Scientist: An exposed loop aspartate marks this site on the PpiC domain of the chaperone SurA from Methylobacillus flagellatus. The binder is an antibody Fv, numbered sequentially along each chain.

The target is: QDEFEVAHILIRAPEESTPEELQKLKAKAEAALKELQSGADFAQVSAGYSDAPNALEGGILGWKASSQLPSLFVDALQALQPGQLSPVLRSPNGYHILKLLN

The starting design is: VH: EVQLVQSGAEVKKPGESLKISCKGSGYTFTNHNIGWVRQMPGKGLEWMGIINPKDSLIRYSPSFQGQVTISADKSITTAYLQWSSLKASDTAMYYCARQDTDLGTPAYLLWGQGTLVTVSS VL: DIVMTQTPLSSPVTLGQPASISCRSSQSVSSPLFPGGLSWLQQRPGQPPRLLIYEDSKRFSGVPDRFSGSGAGTDFTLKISRVEAEDVGVYYCMQDYAFPYTFGGGTKVEIK

Here is the predicted structure of the unmutated complex.
Amino acid sequence: QDEFEVAHILIRAPEESTPEELQKLKAKAEAALKELQSGADFAQVSAGYSDAPNALEGGILGWKASSQLPSLFVDALQALQPGQLSPVLRSPNGYHILKLLN
Amino acid sequence: EVQLVQSGAEVKKPGESLKISCKGSGYTFTNHNIGWVRQMPGKGLEWMGIINPKDSLIRYSPSFQGQVTISADKSITTAYLQWSSLKASDTAMYYCARQDTDLGTPAYLLWGQGTLVTVSS
Amino acid sequence: DIVMTQTPLSSPVTLGQPASISCRSSQSVSSPLFPGGLSWLQQRPGQPPRLLIYEDSKRFSGVPDRFSGSGAGTDFTLKISRVEAEDVGVYYCMQDYAFPYTFGGGTKVEIK
Repeated sequence: QDEFEVAHILIRAPEESTPEELQKLKAKAEAALKELQSGADFAQVSAGYSDAPNALEGGILGWKASSQLPSLFVDALQALQPGQLSPVLRSPNGYHILKLLN
Repeated sequence: EVQLVQSGAEVKKPGESLKISCKGSGYTFTNHNIGWVRQMPGKGLEWMGIINPKDSLIRYSPSFQGQVTISADKSITTAYLQWSSLKASDTAMYYCARQDTDLGTPAYLLWGQGTLVTVSS
Repeated sequence: DIVMTQTPLSSPVTLGQPASISCRSSQSVSSPLFPGGLSWLQQRPGQPPRLLIYEDSKRFSGVPDRFSGSGAGTDFTLKISRVEAEDVGVYYCMQDYAFPYTFGGGTKVEIK
């Protein structure tokens, strides 16, 4: 698949985070994922948890070509069917949850 | 003609409640987020939080979480900032600002005129 | 929180001369998914802030072309090519890349 319609949640991890702080941030991301897996609305969880600029817009990224996404995200999205969620993903910026919309 | 008009200056005593307003006009109110910004006398700008008036989803700055309530009434195109119990340290100018909600990095394009809140014994 | 550090704190300039204001963030305020997370605001004495520059370098409608923004990542600059009397005020950078949104401490521009 060359394009994805994607929603995204970011739990930001500052560069200077200690291991203890990172563990708390990971736990926060896992709590958000657990709520989503329990049926919570993605837009609601985004508003409550996400540090990304689109948090109040349902975490919507829109249609993205695979070249417009980090390879970590492309790899995760290729394993999903529409409506499914990624696991918590780790990048230098923090922890991420993706939802494949189409 | 696009504008944000805030309610007038307030003089209050510690412990009193207050709700100030920010009325948007000349645009589709529910298409844009409204943020609130505090400026203490002689100081810089502090982001307090933001609301999406379409669905009333809110994000607070950690510094203001639990200290204020942000809300909106889309039927009268108005956002609100509210205190249940004012402190003298709440004395400041409060601005509302409209954020466009395009995908990407939105900016605060339009600002209200400010509401001066003075809290003193 | 992303810390935004502005320099100088005060910039007295001779009328008609350039001014340059620096803003540095404690971490990048741009990514491929969310480019251009830096804005510049002007606050004239006694007035609310107004937007000058958004998305790092884009001039907002109605802003004179003597104002320009540049930079990427963590280092940003606002330049006024020829300062006019109406440019007196405090200038703030702001990041809207990640919650909580944060402002620089401000730079006061004055005519000497």

Colleague: All structures and changes in binding here are computed, not measured. That aspartate, target D51, forms a salt bridge with heavy-chain R59 and a backbone hydrogen bond with light-chain F99.

Scientist: What's the verdict on heavy-chain L57W?

Colleague: Unfavourable, with weaker predicted binding. In CDR-H2, leucine rests against target A47, and tryptophan adds A43, L56, E57 and G58. However, light-chain F99 loses its backbone bond to target D51, so the bulky ring may shift the interface.

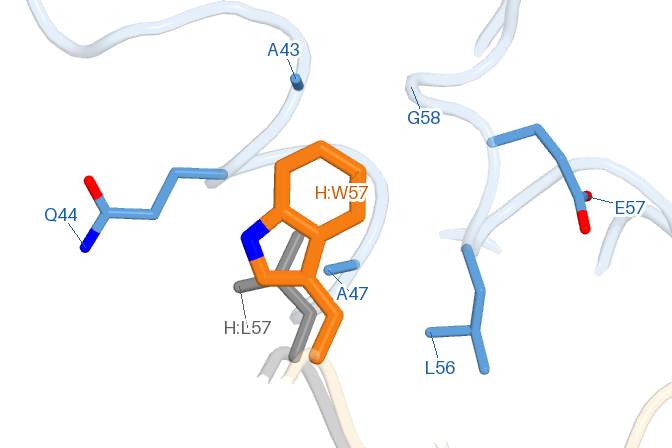
Heavy-chain L57W is shown near target A43, A47 and L56, with the old side chain gray, the new orange and target residues blue. The close-ups each come from a single predicted structure, whose polar contacts are dashed; the text counts only contacts that most of the models share.

Scientist: Where does the variant with heavy-chain N31D and N33I and light-chain L33I stand?

Colleague: Behind the parent sequence, as modelled. In CDR-H1, position 31 makes no lasting contact either way, while I33 touches target E57 without asparagine's hydrogen bond, a plausible cost. Light-chain I33 keeps target L61 and F73 and adds P70.

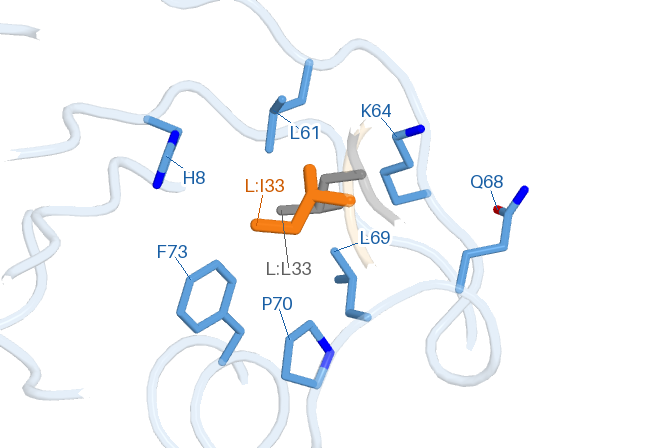
Light-chain L33I is shown with target L61, P70 and F73.

Scientist: Would light-chain P32L help or hurt?

Colleague: It is predicted to help slightly, and joins the parent sequence. This CDR-L1 proline has no steady partner, whereas leucine reaches target Q68, L69 and P70, probably burying more nonpolar surface.

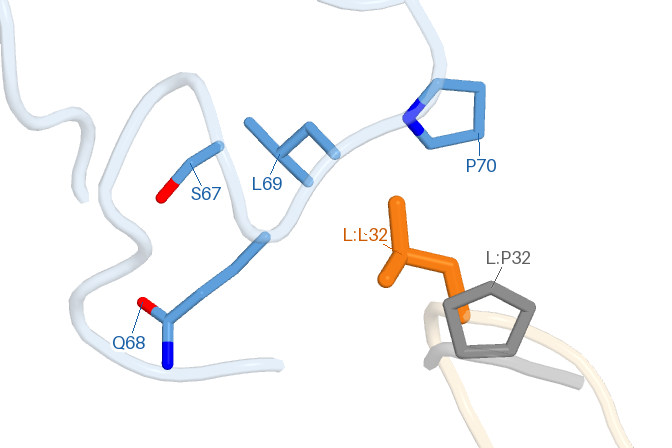
Light-chain P32L is shown with target Q68, L69 and P70.

Scientist: Is heavy-chain L57F with light-chain Y97H and F99L better, worse or the same?

Colleague: Far better in the prediction, and all three carry forward. Heavy-chain F57 adds target A43 to leucine's helix contacts, here Q44 and A47. In CDR-L3, H97 gives up tyrosine's hydrogen bond to target N93 and grazes D51 and P53. Light-chain L99 loses target A55 but keeps the packing and backbone bond with D51. A phenyl ring may suit the helix, but no single edit can take the credit.

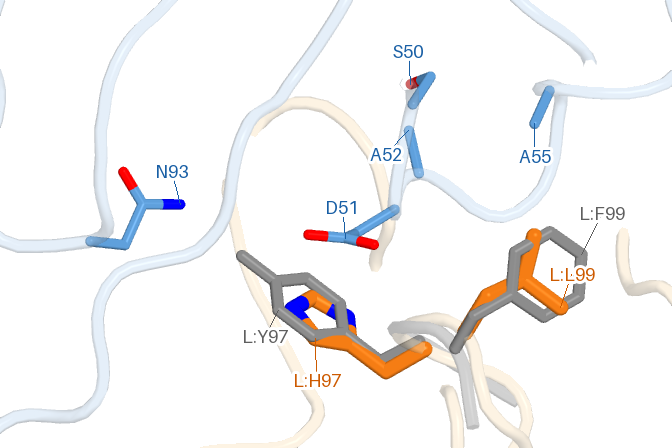
Light-chain F99L and Y97H are shown with target D51, A55 and N93.

Scientist: Are heavy-chain T101L and L103S with light-chain L33I deleterious?

Colleague: Yes, predicted binding weakens. In CDR-H3, T101 has no steady contact in this parent sequence, while leucine meets target E57, perhaps a poor match for a carboxylate. Heavy-chain position 103 stays unengaged, and light-chain I33 keeps leucine's partners.

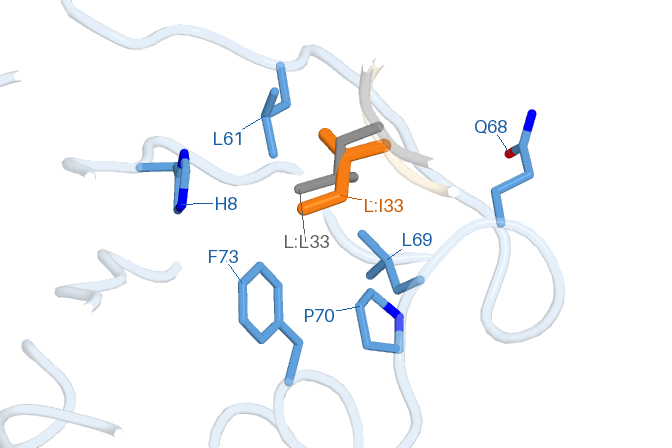
Light-chain L33I is shown beside target L61, P70 and F73.

Scientist: What's the verdict on light-chain L32F, F34L and Y101M?

Colleague: Very unfavourable, with much weaker computed binding. F32 keeps only target P70, dropping Q68 and L69. L34 retains target P53 and L61 but loses A52 and N54, and M101 loses tyrosine's faint touch on target P53. Thinner packing probably explains it.

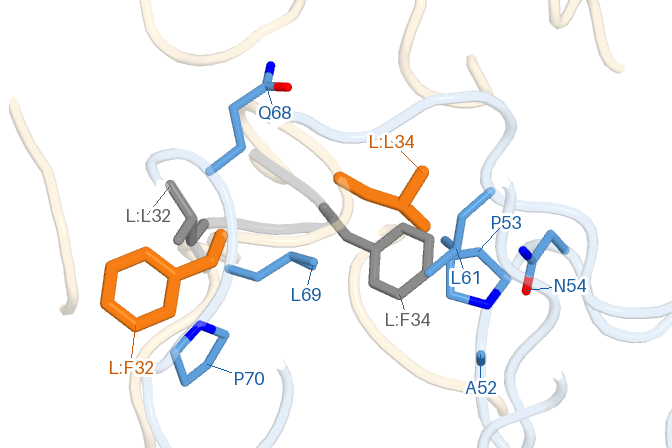
Light-chain F34L and L32F are shown with target P53, L61 and P70.

Scientist: Where does light-chain L33I alone stand?

Colleague: About level in predicted binding, so the parent sequence keeps leucine. Both isomers cover target L61, P70 and F73, suggesting that this hydrophobic patch accepts either shape.

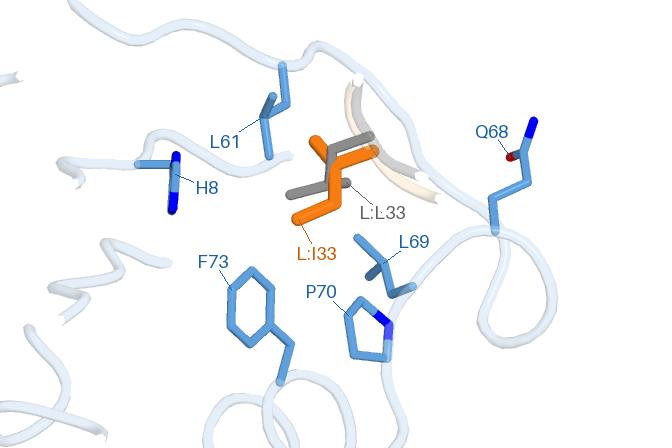
Light-chain L33I is shown near target H8, L61, P70 and F73.

Scientist: Would heavy-chain N33R with light-chain L32Y and A98K help or hurt?

Colleague: They are predicted to hurt greatly. Beforehand, heavy-chain N33 bonds to target E57, light-chain L32 covers target Q68 to P70, and light-chain A98 skims target R12 and D51. The variant cannot be placed reliably, so contacts cannot explain the result.

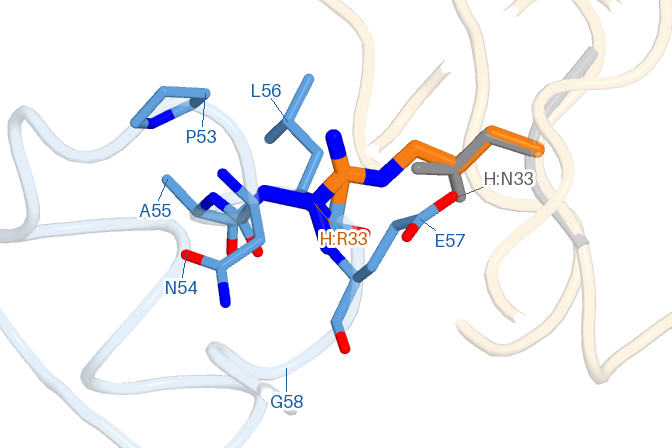
Heavy-chain N33R is shown near target L56 and E57, with the old binder laid onto the new pose.

Scientist: Are heavy-chain N33A and F57L with light-chain H97F better, worse or the same?

Colleague: Far worse, as modelled. Heavy-chain A33 loses the bond to target E57, and heavy-chain L57 no longer reaches target A43. Light-chain F97, like histidine, only brushes the target loop. Both losses may contribute.

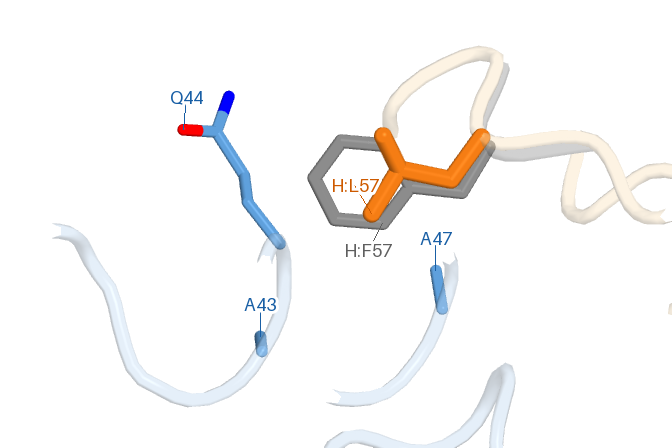
Heavy-chain F57L is shown with target A43, Q44 and A47.

Scientist: Are light-chain V29L, S31D and S57T deleterious?

Colleague: No, they are predicted to be slightly advantageous, and all enter the parent sequence. D31 in CDR-L1 gains a glancing contact with target N93, while position 29 and CDR-L2 position 57 remain without steady partners. The contacts don't really explain the gain.

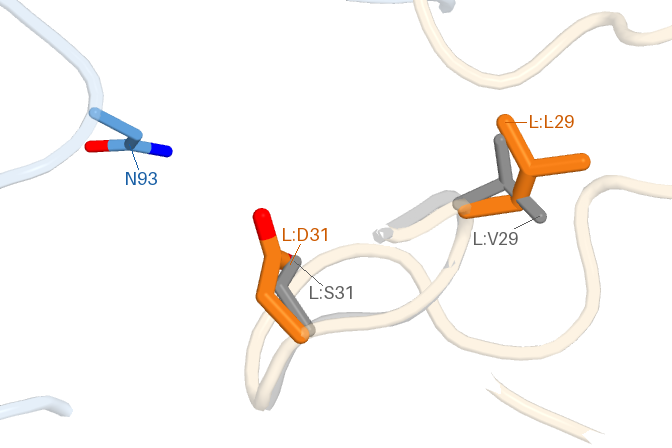
Light-chain S31D and V29L are shown with target N93.

Scientist: What's the verdict on heavy-chain T105V?

Colleague: Neutral. Predicted binding is essentially unchanged, and threonine stays. Neither side chain engages the target steadily from this CDR-H3 position.

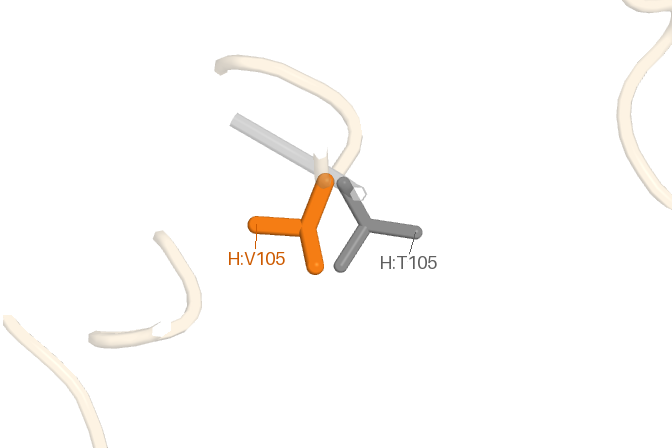
Heavy-chain T105V is shown with no target residue close enough to draw.

Scientist: Where does heavy-chain N33A alone stand?

Colleague: Behind the parent sequence in predicted binding. Asparagine's amide donates a hydrogen bond to target E57, whereas alanine's methyl cannot, and makes no lasting contact. As a lone edit, this is the clearest sign that the bond matters.

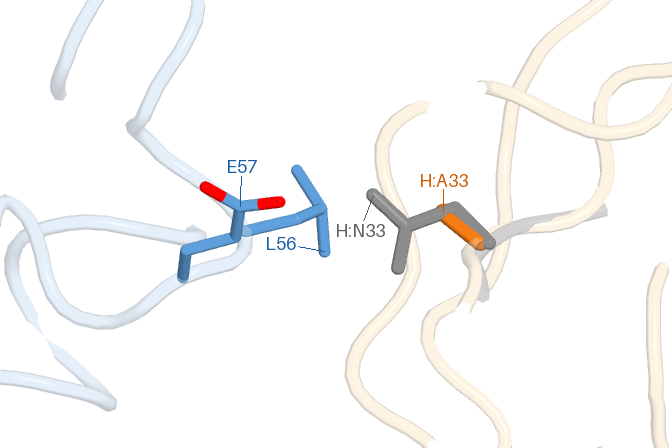
Heavy-chain N33A is shown with target L56 and E57.

Scientist: Would heavy-chain R59L with light-chain Q27W and H97L help or hurt?

Colleague: Hurt, by a large predicted margin. Leucine cannot reproduce R59's salt bridge to target D51 or its bond to the S50 backbone. The edits also replace Q27, which bonds to target R12, and the lightly engaged H97. Losing polar anchors is a plausible cause, but the variant's placement is too uncertain to tell.

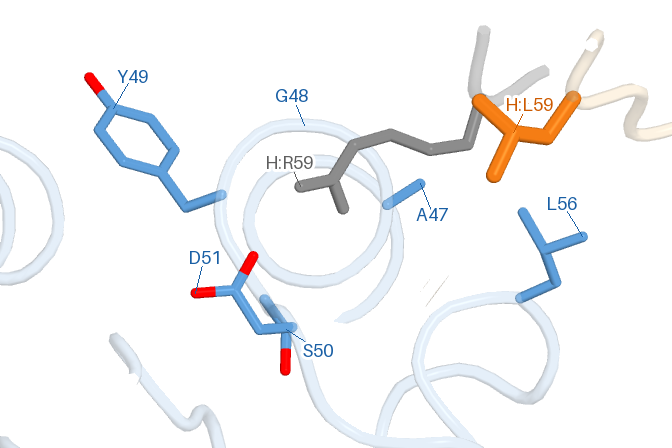
Heavy-chain R59L is shown with target S50 and D51.

Scientist: Are heavy-chain T101L and T105V with light-chain L33I deleterious?

Colleague: Yes, slightly, in the prediction. Heavy-chain L101 again meets target E57 where threonine has no steady contact, heavy-chain V105 stays free, and light-chain I33 adds target P70. The latter two edits are neutral alone, so suspicion falls on T101L, though no variant isolates it.

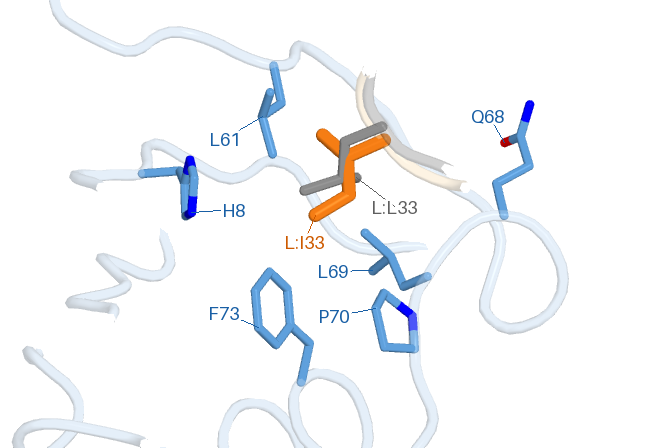
Light-chain L33I is shown alongside target L61, P70 and F73.

Scientist: Is heavy-chain T101H with light-chain H97Y and A98W better, worse or the same?

Colleague: Far worse in computed binding. Heavy-chain H101 gains a hydrogen bond to target E57. In CDR-L3, faint contacts become firmer, with Y97 against target P53 and W98 against target L10, R12, A52 and P53. Yet light-chain Q27 loses its hold on target R12, possibly crowded out by the tryptophan.

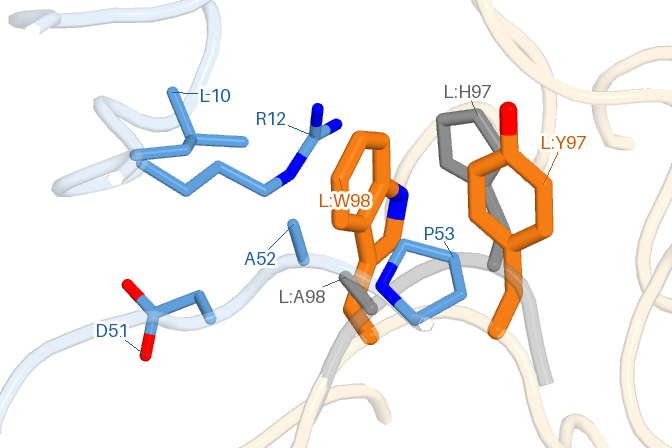
Light-chain A98W and H97Y are shown with target L10, R12 and P53.

Scientist: What's the verdict on light-chain Y101F?

Colleague: Favourable: predicted binding improves slightly, and the edit is kept. This CDR-L3 tyrosine only grazes target P53, while phenylalanine settles against it. Removing the hydroxyl may let the ring fit the nonpolar proline better.

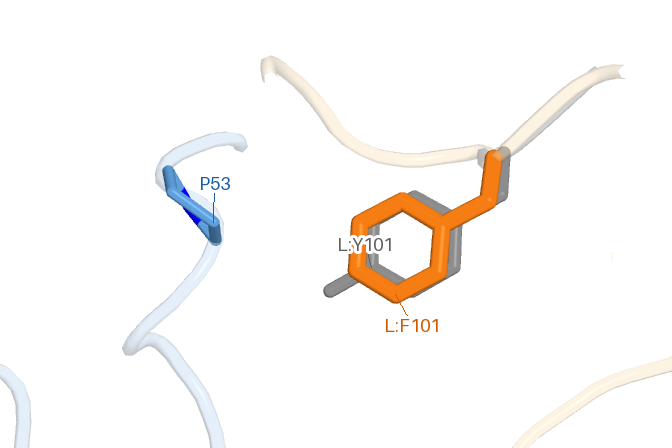
Light-chain Y101F is shown with target P53.

Scientist: Which design is best overall?

Colleague: The one carrying heavy-chain L57F and light-chain V29L, S31D, P32L, S57T, Y97H, F99L and Y101F. It is predicted to bind far better than the start, with a confidently modelled interface.

Its sequence is: VH: EVQLVQSGAEVKKPGESLKISCKGSGYTFTNHNIGWVRQMPGKGLEWMGIINPKDSFIRYSPSFQGQVTISADKSITTAYLQWSSLKASDTAMYYCARQDTDLGTPAYLLWGQGTLVTVSS VL: DIVMTQTPLSSPVTLGQPASISCRSSQSLSDLLFPGGLSWLQQRPGQPPRLLIYEDTKRFSGVPDRFSGSGAGTDFTLKISRVEAEDVGVYYCMQDHALPFTFGGGTKVEIK

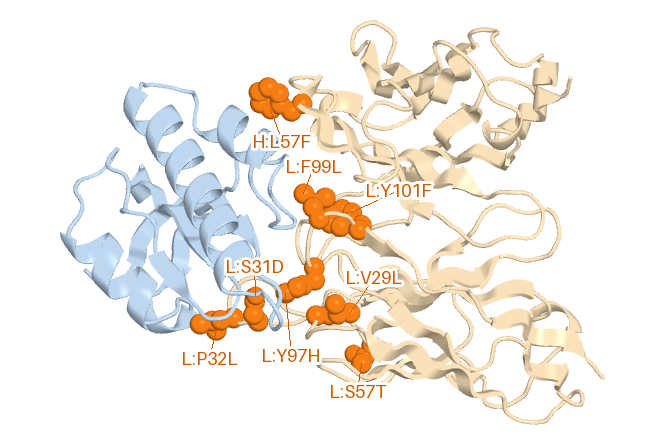
The whole final complex is shown with the target pale blue, the binder pale orange and side chains that differ from the start as orange spheres.

Scientist: So what does this target want from a binder?

Colleague: The predictions favour polar partners for its charges: heavy-chain R59 for target D51, heavy-chain N33 and T101 for target E57, and light-chain Q27 for target R12. Light-chain L99 also bonds to the backbone of target D51, while heavy-chain I50 and N52 hold target L56.

Around these, they favour fitted hydrophobic side chains: heavy-chain F57 on the target's A43 to A47 helix, light-chain L32 on target Q68 to P70, leucine or isoleucine at light-chain 33 on target L61 and F73, and light-chain F34 and F101 around target P53.

They argue against giving target E57 nonpolar partners, and against tryptophan at heavy-chain 57 or, less certainly, light-chain 98, where extra contacts come with the loss of an existing hydrogen bond.